The surface this binder covers is a helix bearing hydrophobic side chains and several arginines, together with neighbouring loops and the edge of a strand. It belongs to a bacterial Activator of Hsp90 ATPase homologue 1/2-like C-terminal domain-containing protein.

Target sequence: MSEFEIVRDYPQPRARVWRALTDPALVPRWTSTGRGGRPEGFATEVGTKFRFVGKPVPGWDGIVRCEILAADAPGLLSFSWRNQETDPPSTVTYHLTESGTGTRLTYRHTGFRGAGGFVMSRLLHRVRRRMLTEGLPGVLAETDW

The starting design was a 63-residue minibinder: DPAEEFRQILFIIERNDDLSADDLRDLEAALQVAMIGVRDDPEALRYVRRAIRAIRRRLDRRR

Predicted starting complex, target first:
């Protein structure tokens, strides 16, 4: 199985980073450089099914289907990820630990299967790395929330 | 289903217009490796080849 991990340090405290990761009004601002899917049905209770709704393309309705697997605010959020109902799920995990007065975020996406999963993991690694290195720092630095 | 997954990959590549030339080359290399893994699946190979062509068109347009 394929997987990837990204580790980033942010100067903001965990509570601010947690809100940027979990507030449906903030998430689209840093995912896909402000063009990301809006989460629908998001809550942090284990077992909550939610989805990211993006623009449809041929062969995919643009919806990422998710279920909360673990949540312990402000330090742990994990959820399943599938593009189609019939796909085996992969797992996204955010760990937030204190790093001085700031936050260390460890992002893992695990459970990609087969040759398609290999290529998807390489693709999503690049996409997610840009979001966490370019998008999220900008949102965290904003003063209007 | 491998064919469906490579169809999804193709359309994600096409939707992400800010992938760098280096990202596109790395993805092409990964797709060429993936061809070995799906060599007995003609429909999956069709989408792998389509994804490679889409990447090459983007690299050519940037030149």
């Amino acid at each position: 199985m394929s997987e990837f991990e990204i580790v980033r340090d942010y100067p903001q405290p965990r509570a601010r980073v947690w809100r940027a990761l979990t507030d449906p009004a903030l998430v689209p601002r840093w995912t896909s450089t402000g063009r990301g899917g809006r989460p629908e049905g998001f809550a942090t209770e284990v077992g909550t099914k939610f989805r990211f709704v993006g623009k449809p393309v041929p062969g995919w309705d643009g919806i990422v289907r998710c279920e909360i697997l673990a949540a312990d605010a402000p330090g742990l959020l994990s959820f399943s990820w599938r593009n189609q109902e019939t796909d085996p799920p992969s797992t996204v995990t955010y760990h937030l630990t204190e790093s001085g007065t700031g936050t260390r975020l460890t992002y893992r996406h695990t459970g990609f299967r087969g040759a398609g999963g290999f290529v998807m993991s390489r693709l999503l690694h690049r996409v997610r790395r840009r979001m966490l290195t370019e998008g999220l720092p900008g949102v965290l630095a904003e003063t209007d929330w | 289903d491998p064919a469906e997954e490579f169809r999804q990959i193709l359309f994600i590549i096409e939707r992400n217009d800010d992938l760098s030339a280096d990202d596109l080359r790395d993805l092409e290399a990964a797709l060429q490796v993936a061809m070995i893994g799906v060599r007995d699946d003609p429909e999956a190979l069709r989408y792998v080849r389509r994804a490679i062509r889409a990447i090459r068109r983007r690299l050519d347009r940037r030149r």

All structures and binding outcomes here were predicted by computer, and none was measured.

The first design carried F6Y/D23Y. In the binder's first helix, F6 lay against target A115, G116 and V119; in its second, D23 formed salt bridges with target R126 and R130. The prediction for F6Y/D23Y was a much worse binder than the start. It could not be placed reliably on the target, so neither the added hydroxyl nor the lost charge could be singled out.

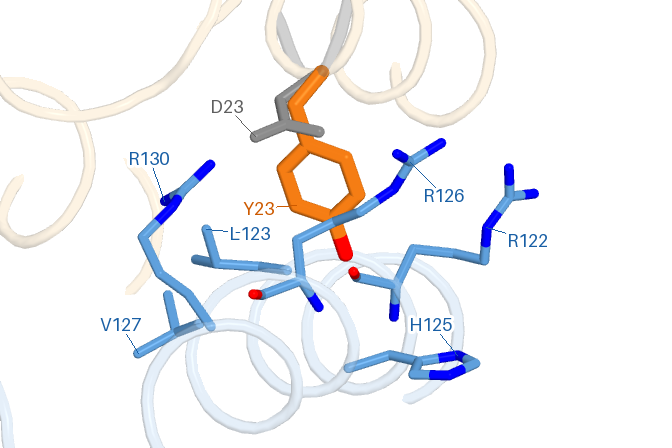
D23Y overlaid on the earlier pose, with the old side chain gray, the new one orange and target residues, including R126 and R130, blue. Here and below, any dashes link polar atoms that lie close in one sampled model; the text follows the consensus of the predictions, so the two can differ.

I9D changed a first-helix isoleucine that nestled against target G116, V119 and M120. Compared with the current lead, still the starting design, the variant was predicted to bind far more weakly. No dependable pose emerged. Burying a carboxylate among nonpolar groups strips away its water without supplying a partner, which probably explains the loss.

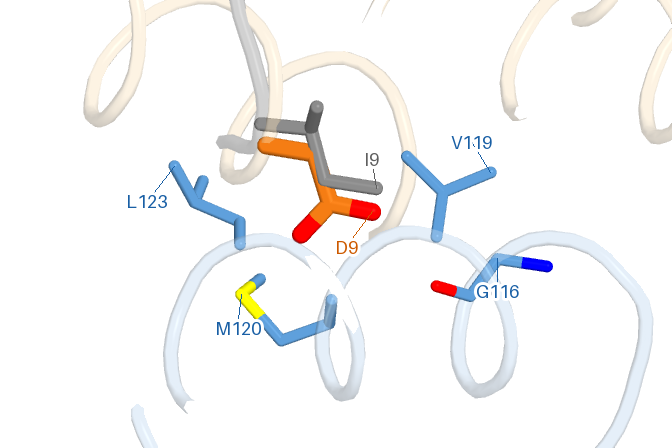
I9D overlaid on the earlier pose, near target G116, V119, M120 and L123.

E5T/D23Y combined the tyrosine at the salt-bridging position with a change to binder E5, which touched target G116 and hydrogen-bonded to the G117 backbone. Set against the current lead, this was a much weaker predicted binder. T5 kept only the G116 contact. Y23 reached target R122, L123 and R126 and made backbone hydrogen bonds, but the salt bridges disappeared and binder I13 and L27 lost their packing. The ring's new contacts apparently could not repay those losses.

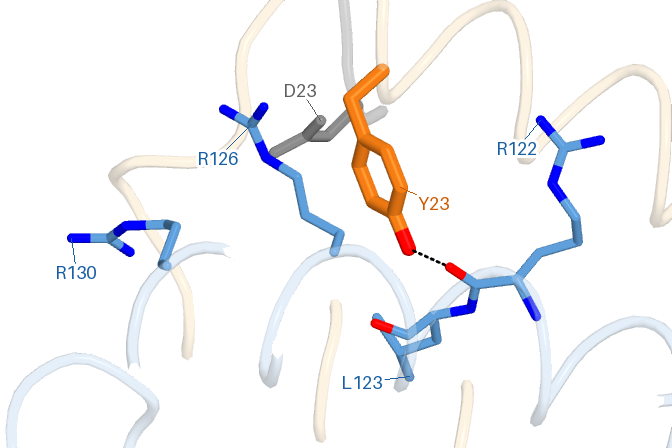
D23Y beside target R122, L123, R126 and R130.

I13V shortened a first-helix side chain that rested on target L123. Predicted binding after I13V was about the same, and the mutation was not kept. Valine made no lasting contact, while binder A30 and V33 gained packing on the target helix, perhaps in compensation.

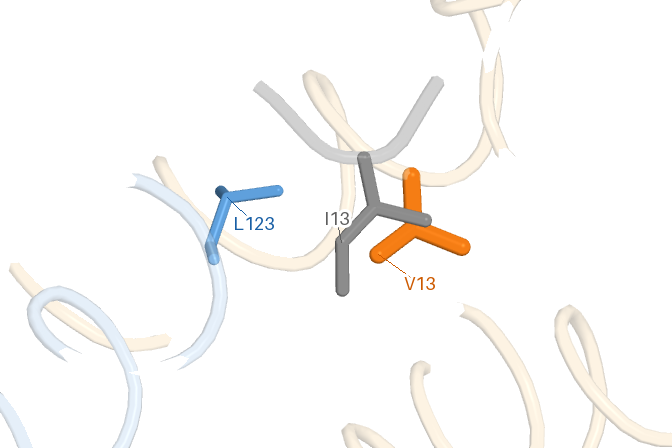
I13V beside target L123.

E4Q removed the charge from a residue near the binder's N terminus that touched and hydrogen-bonded to target Q84. The prediction was a better binder, and E4Q became the current lead. Glutamine stayed against Q84 without the hydrogen bond, and binder V33 gained contact with target F118. The local contacts do not readily explain the improvement.

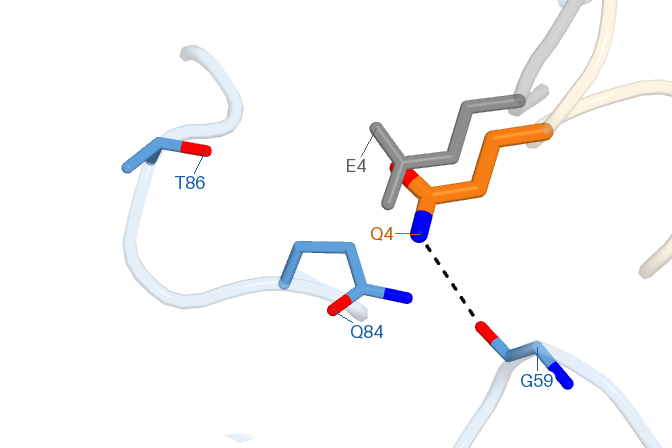
E4Q with target G59, Q84 and T86.

E5G/F11A trimmed two first-helix residues: E5, on target G116, and F11, on target V57 and P58. The variant and the current lead were predicted to bind about equally, so the lead stood. G5 only grazed target M120, A11 still reached V57, and binder A34 gained contact with target A115. Neither large side chain seemed essential in this combination.

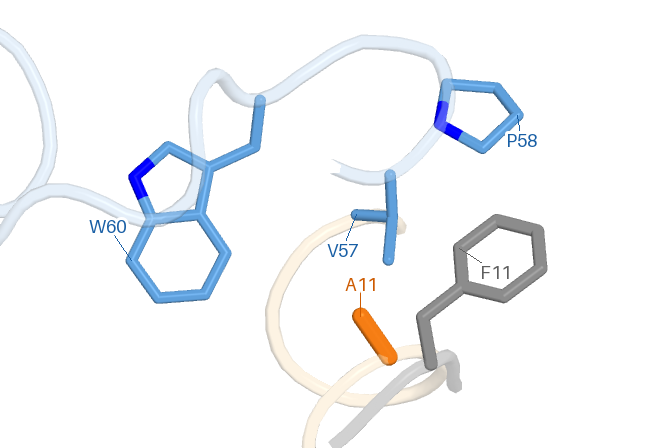
F11A near target V57, P58 and W60.

E5G/Q8N paired the same glycine with a shorter amide at binder Q8, which lay against target W60 and N83 and hydrogen-bonded to the latter. Set against the current lead, it was an equivalent binder in the prediction and was not adopted. N8 kept W60 but lost N83. New contacts from binder Q4 to target G59 and from binder R15 to target R35 may have offset that loss.

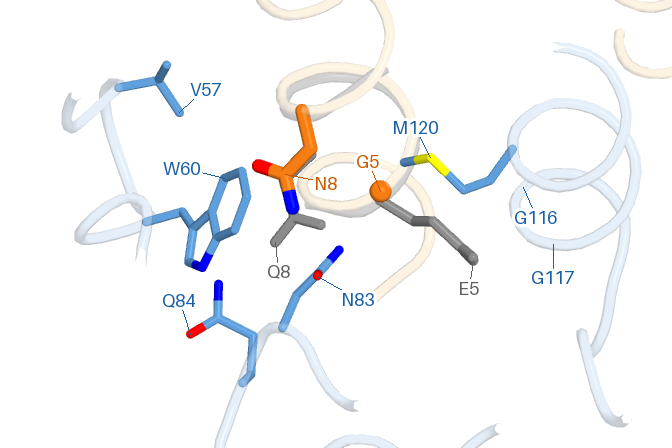
E5G/Q8N with target residues including W60, N83, G116 and M120.

E5Y/D18Y put tyrosines in place of binder E5, on target G116, and the loop residue D18, which leaned on target R130 and made a backbone hydrogen bond with it. Computed binding after these mutations was much weaker. Y5 spread across target G116, G117 and M120, and Y18 added target T33 and V127, but binder I9, F11 and R15 each lost a contact, and R15 came close to the like-charged target K55. The rings may have shifted the first helix out of its seat.

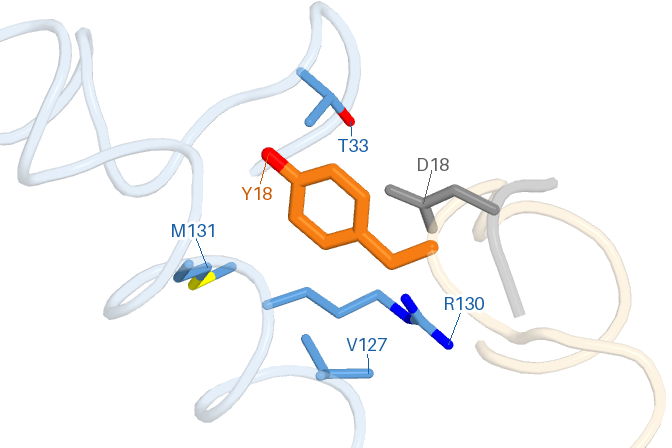
D18Y among target T33, V127, R130 and M131.

F6M replaced the ring lying on target A115, G116 and V119 with a flexible hydrophobic chain. The modelled result was a better binder, so F6M joined E4Q in the current lead. Methionine retained A115 and G116 and gave up V119. Alanine and glycine leave the target's backbone exposed, and a slimmer side chain may let the helices settle together more comfortably.

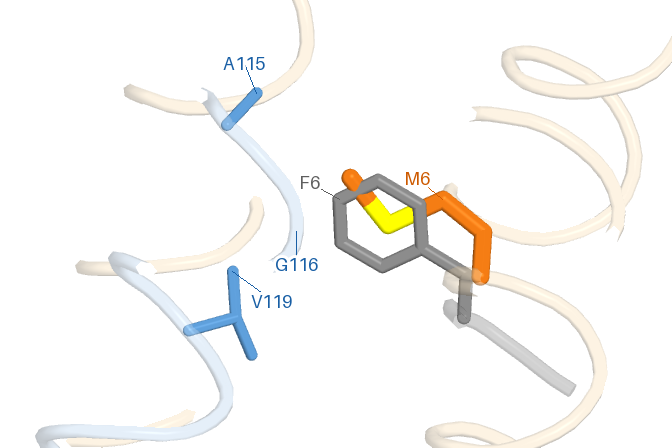
F6M against target A115, G116 and V119.

V33L/A34K enlarged two second-helix residues, V33 on target F118 and A34 on target A115. Compared with the current lead, the variant was expected to bind far more weakly. Its position on the target was uncertain. Crowding or a partly buried lysine charge is plausible, though the mutations were not tested separately.

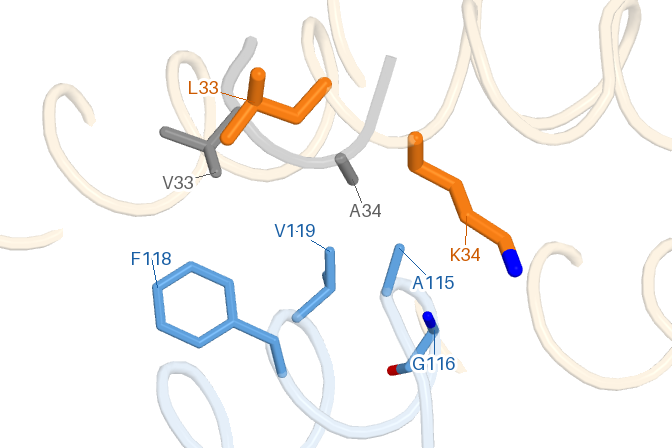
V33L/A34K near target A115, G116, F118 and V119.

Q8N, now alone, shortened the glutamine resting on target W60 and N83. Set against the current lead, this design was a weaker predicted binder. Asparagine merely brushed target P58 and G59, and binder I12 also lost W60. Glutamine's reach seems useful, although the earlier neutral result with E5G suggests that the cost of shortening it depends on the surrounding sequence.

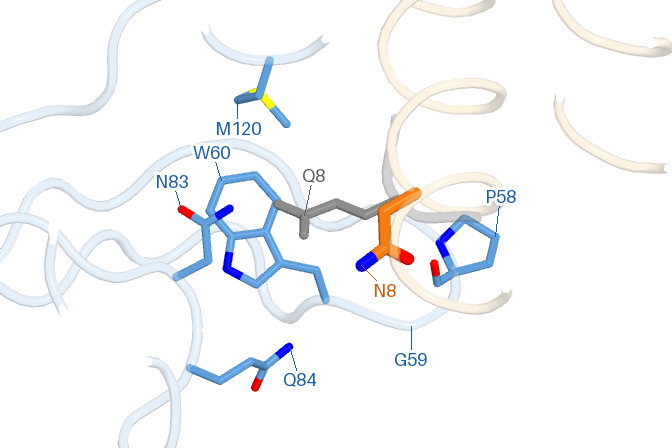
Q8N with target residues including P58, G59, W60 and N83.

R7D reversed the charge of a first-helix arginine that lay on target P58. Predicted binding after R7D was much weaker, and no trustworthy pose was found. Aspartate lacks arginine's long aliphatic stem and is less favorable in a helix; either could have contributed, as could the charge.

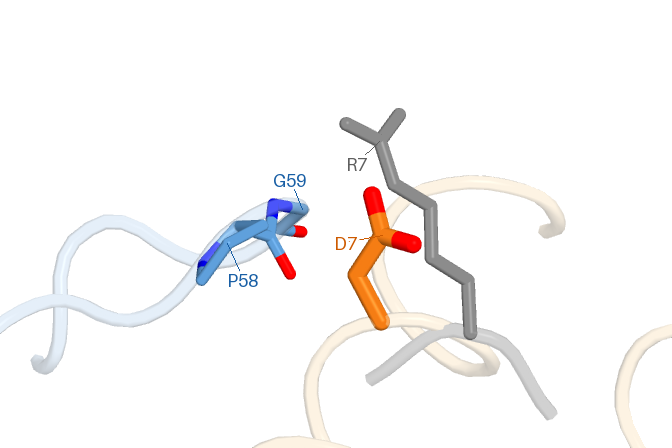
R7D overlaid on the earlier pose, beside target P58 and G59.

D23Y was then made by itself, replacing an aspartate that in this lead formed salt bridges with target R126 and R129. The prediction was a far worse binder. Tyrosine again packed along target R122, L123 and R126 and hydrogen-bonded to the backbone, while binder D18, L19 and D26 lost packing. This mutation was thus sufficient for a large predicted loss, probably because a bulky neutral ring cannot replace a compact carboxylate among arginines.

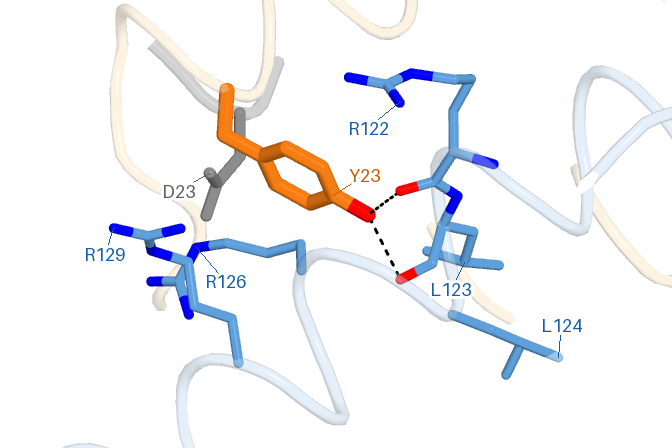
D23Y with target residues including R122, L123, R126 and R129.

M6L/D17P changed the methionine on target A115 and G116, and a loop aspartate that formed a salt bridge with target R35. The variant was predicted to bind more tightly than the current lead and replaced it, carrying both mutations forward. L6 touched only G116, P17 had no steady partner, and binder E5 no longer sat close to the like-charged target D87. Leucine favors helices and proline can stiffen a loop, but the credit cannot be assigned to either.

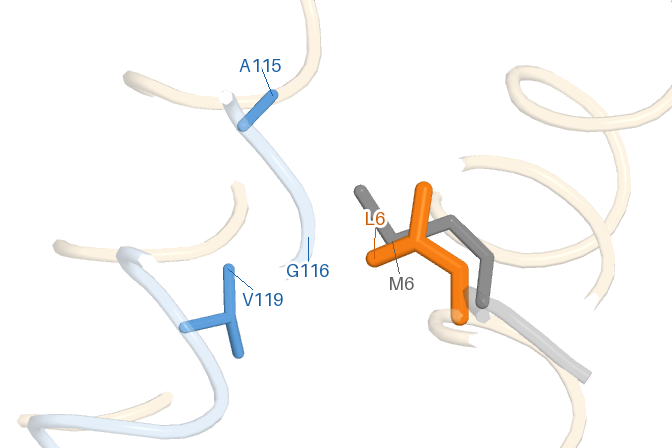
M6L near target A115, G116 and V119.

F11Y/N16L altered the ring on target V57 and P58, and a loop asparagine that skimmed target V127. Set against the current lead, it was computed to be an equivalent binder and was not retained. Y11 kept the same partners and L16 met target R35. Together with the earlier alanine, this suggests that binder position 11 is permissive.

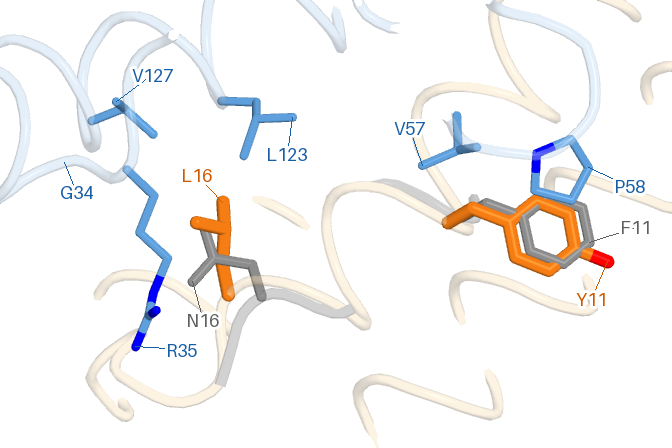
F11Y/N16L with target residues including R35, V57, P58 and V127.

D23E added a methylene to the aspartate paired with target R126, preserving its charge. Modelled binding after D23E was much weaker. Glutamate still touched R126 but formed its salt bridge with target R130, while binder D26 lost packing on R126 and binder R7 lost target P58. Charge alone was evidently insufficient, and the carboxylate's placement probably matters too.

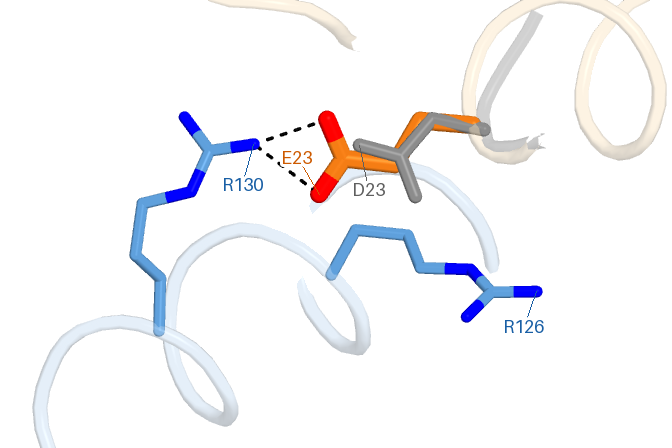
D23E beside target R126 and R130.

Q8N/S20T shortened the glutamine on target W60 and N83 and changed a loop serine with no stable target contact. The prediction was a worse binder than the current lead. N8 held W60 but not N83, and T20 only just reached target R130. Binder I12 lost W60, as it had with Q8N alone, and binder D26 lost its salt bridge to target R126. The resemblance points to Q8N as the likelier cause.

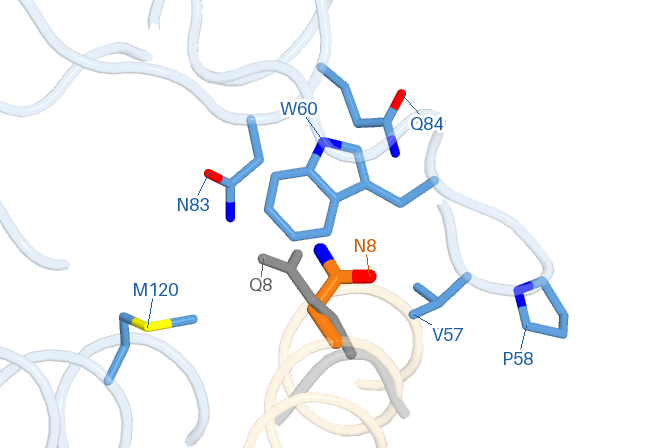
Q8N with target residues including P58, W60 and N83.

The best design overall carried E4Q/F6L/D17P, with leucine reached by way of methionine. It had a confidently modelled interface and was predicted to bind far better than the start.

Final sequence: DPAQELRQILFIIERNPDLSADDLRDLEAALQVAMIGVRDDPEALRYVRRAIRAIRRRLDRRR

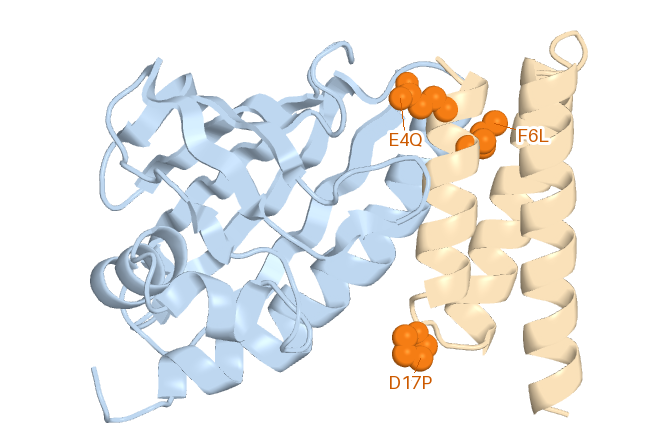
The final complex, with the target pale blue, the binder pale orange and the E4Q/F6L/D17P side chains as orange spheres.

For this target, the predictions favor a hydrophobic centre bordered by precisely placed acids. Binder I9, I12, L27, A30 and L31 cover the target's F118, V119, M120 and L123 patch, with compact V33 and A34 alongside. Binder D18, D23 and D26 pair with the target's arginines, and position 23 preferred aspartate to both glutamate and tyrosine. Along the binder's first helix, the predictions favor neutral glutamine at 4, a nonaromatic hydrophobic residue at 6, arginine at 7 and, in most contexts tried, glutamine at 8. Proline at 17 was favored in company with leucine at 6, while positions 11 and 13 appeared more forgiving. The changes to avoid are aspartate at 7 or 9, a larger residue at 23, and paired increases in bulk at 5 and 18 or at 33 and 34, even where a bigger side chain offers additional contacts.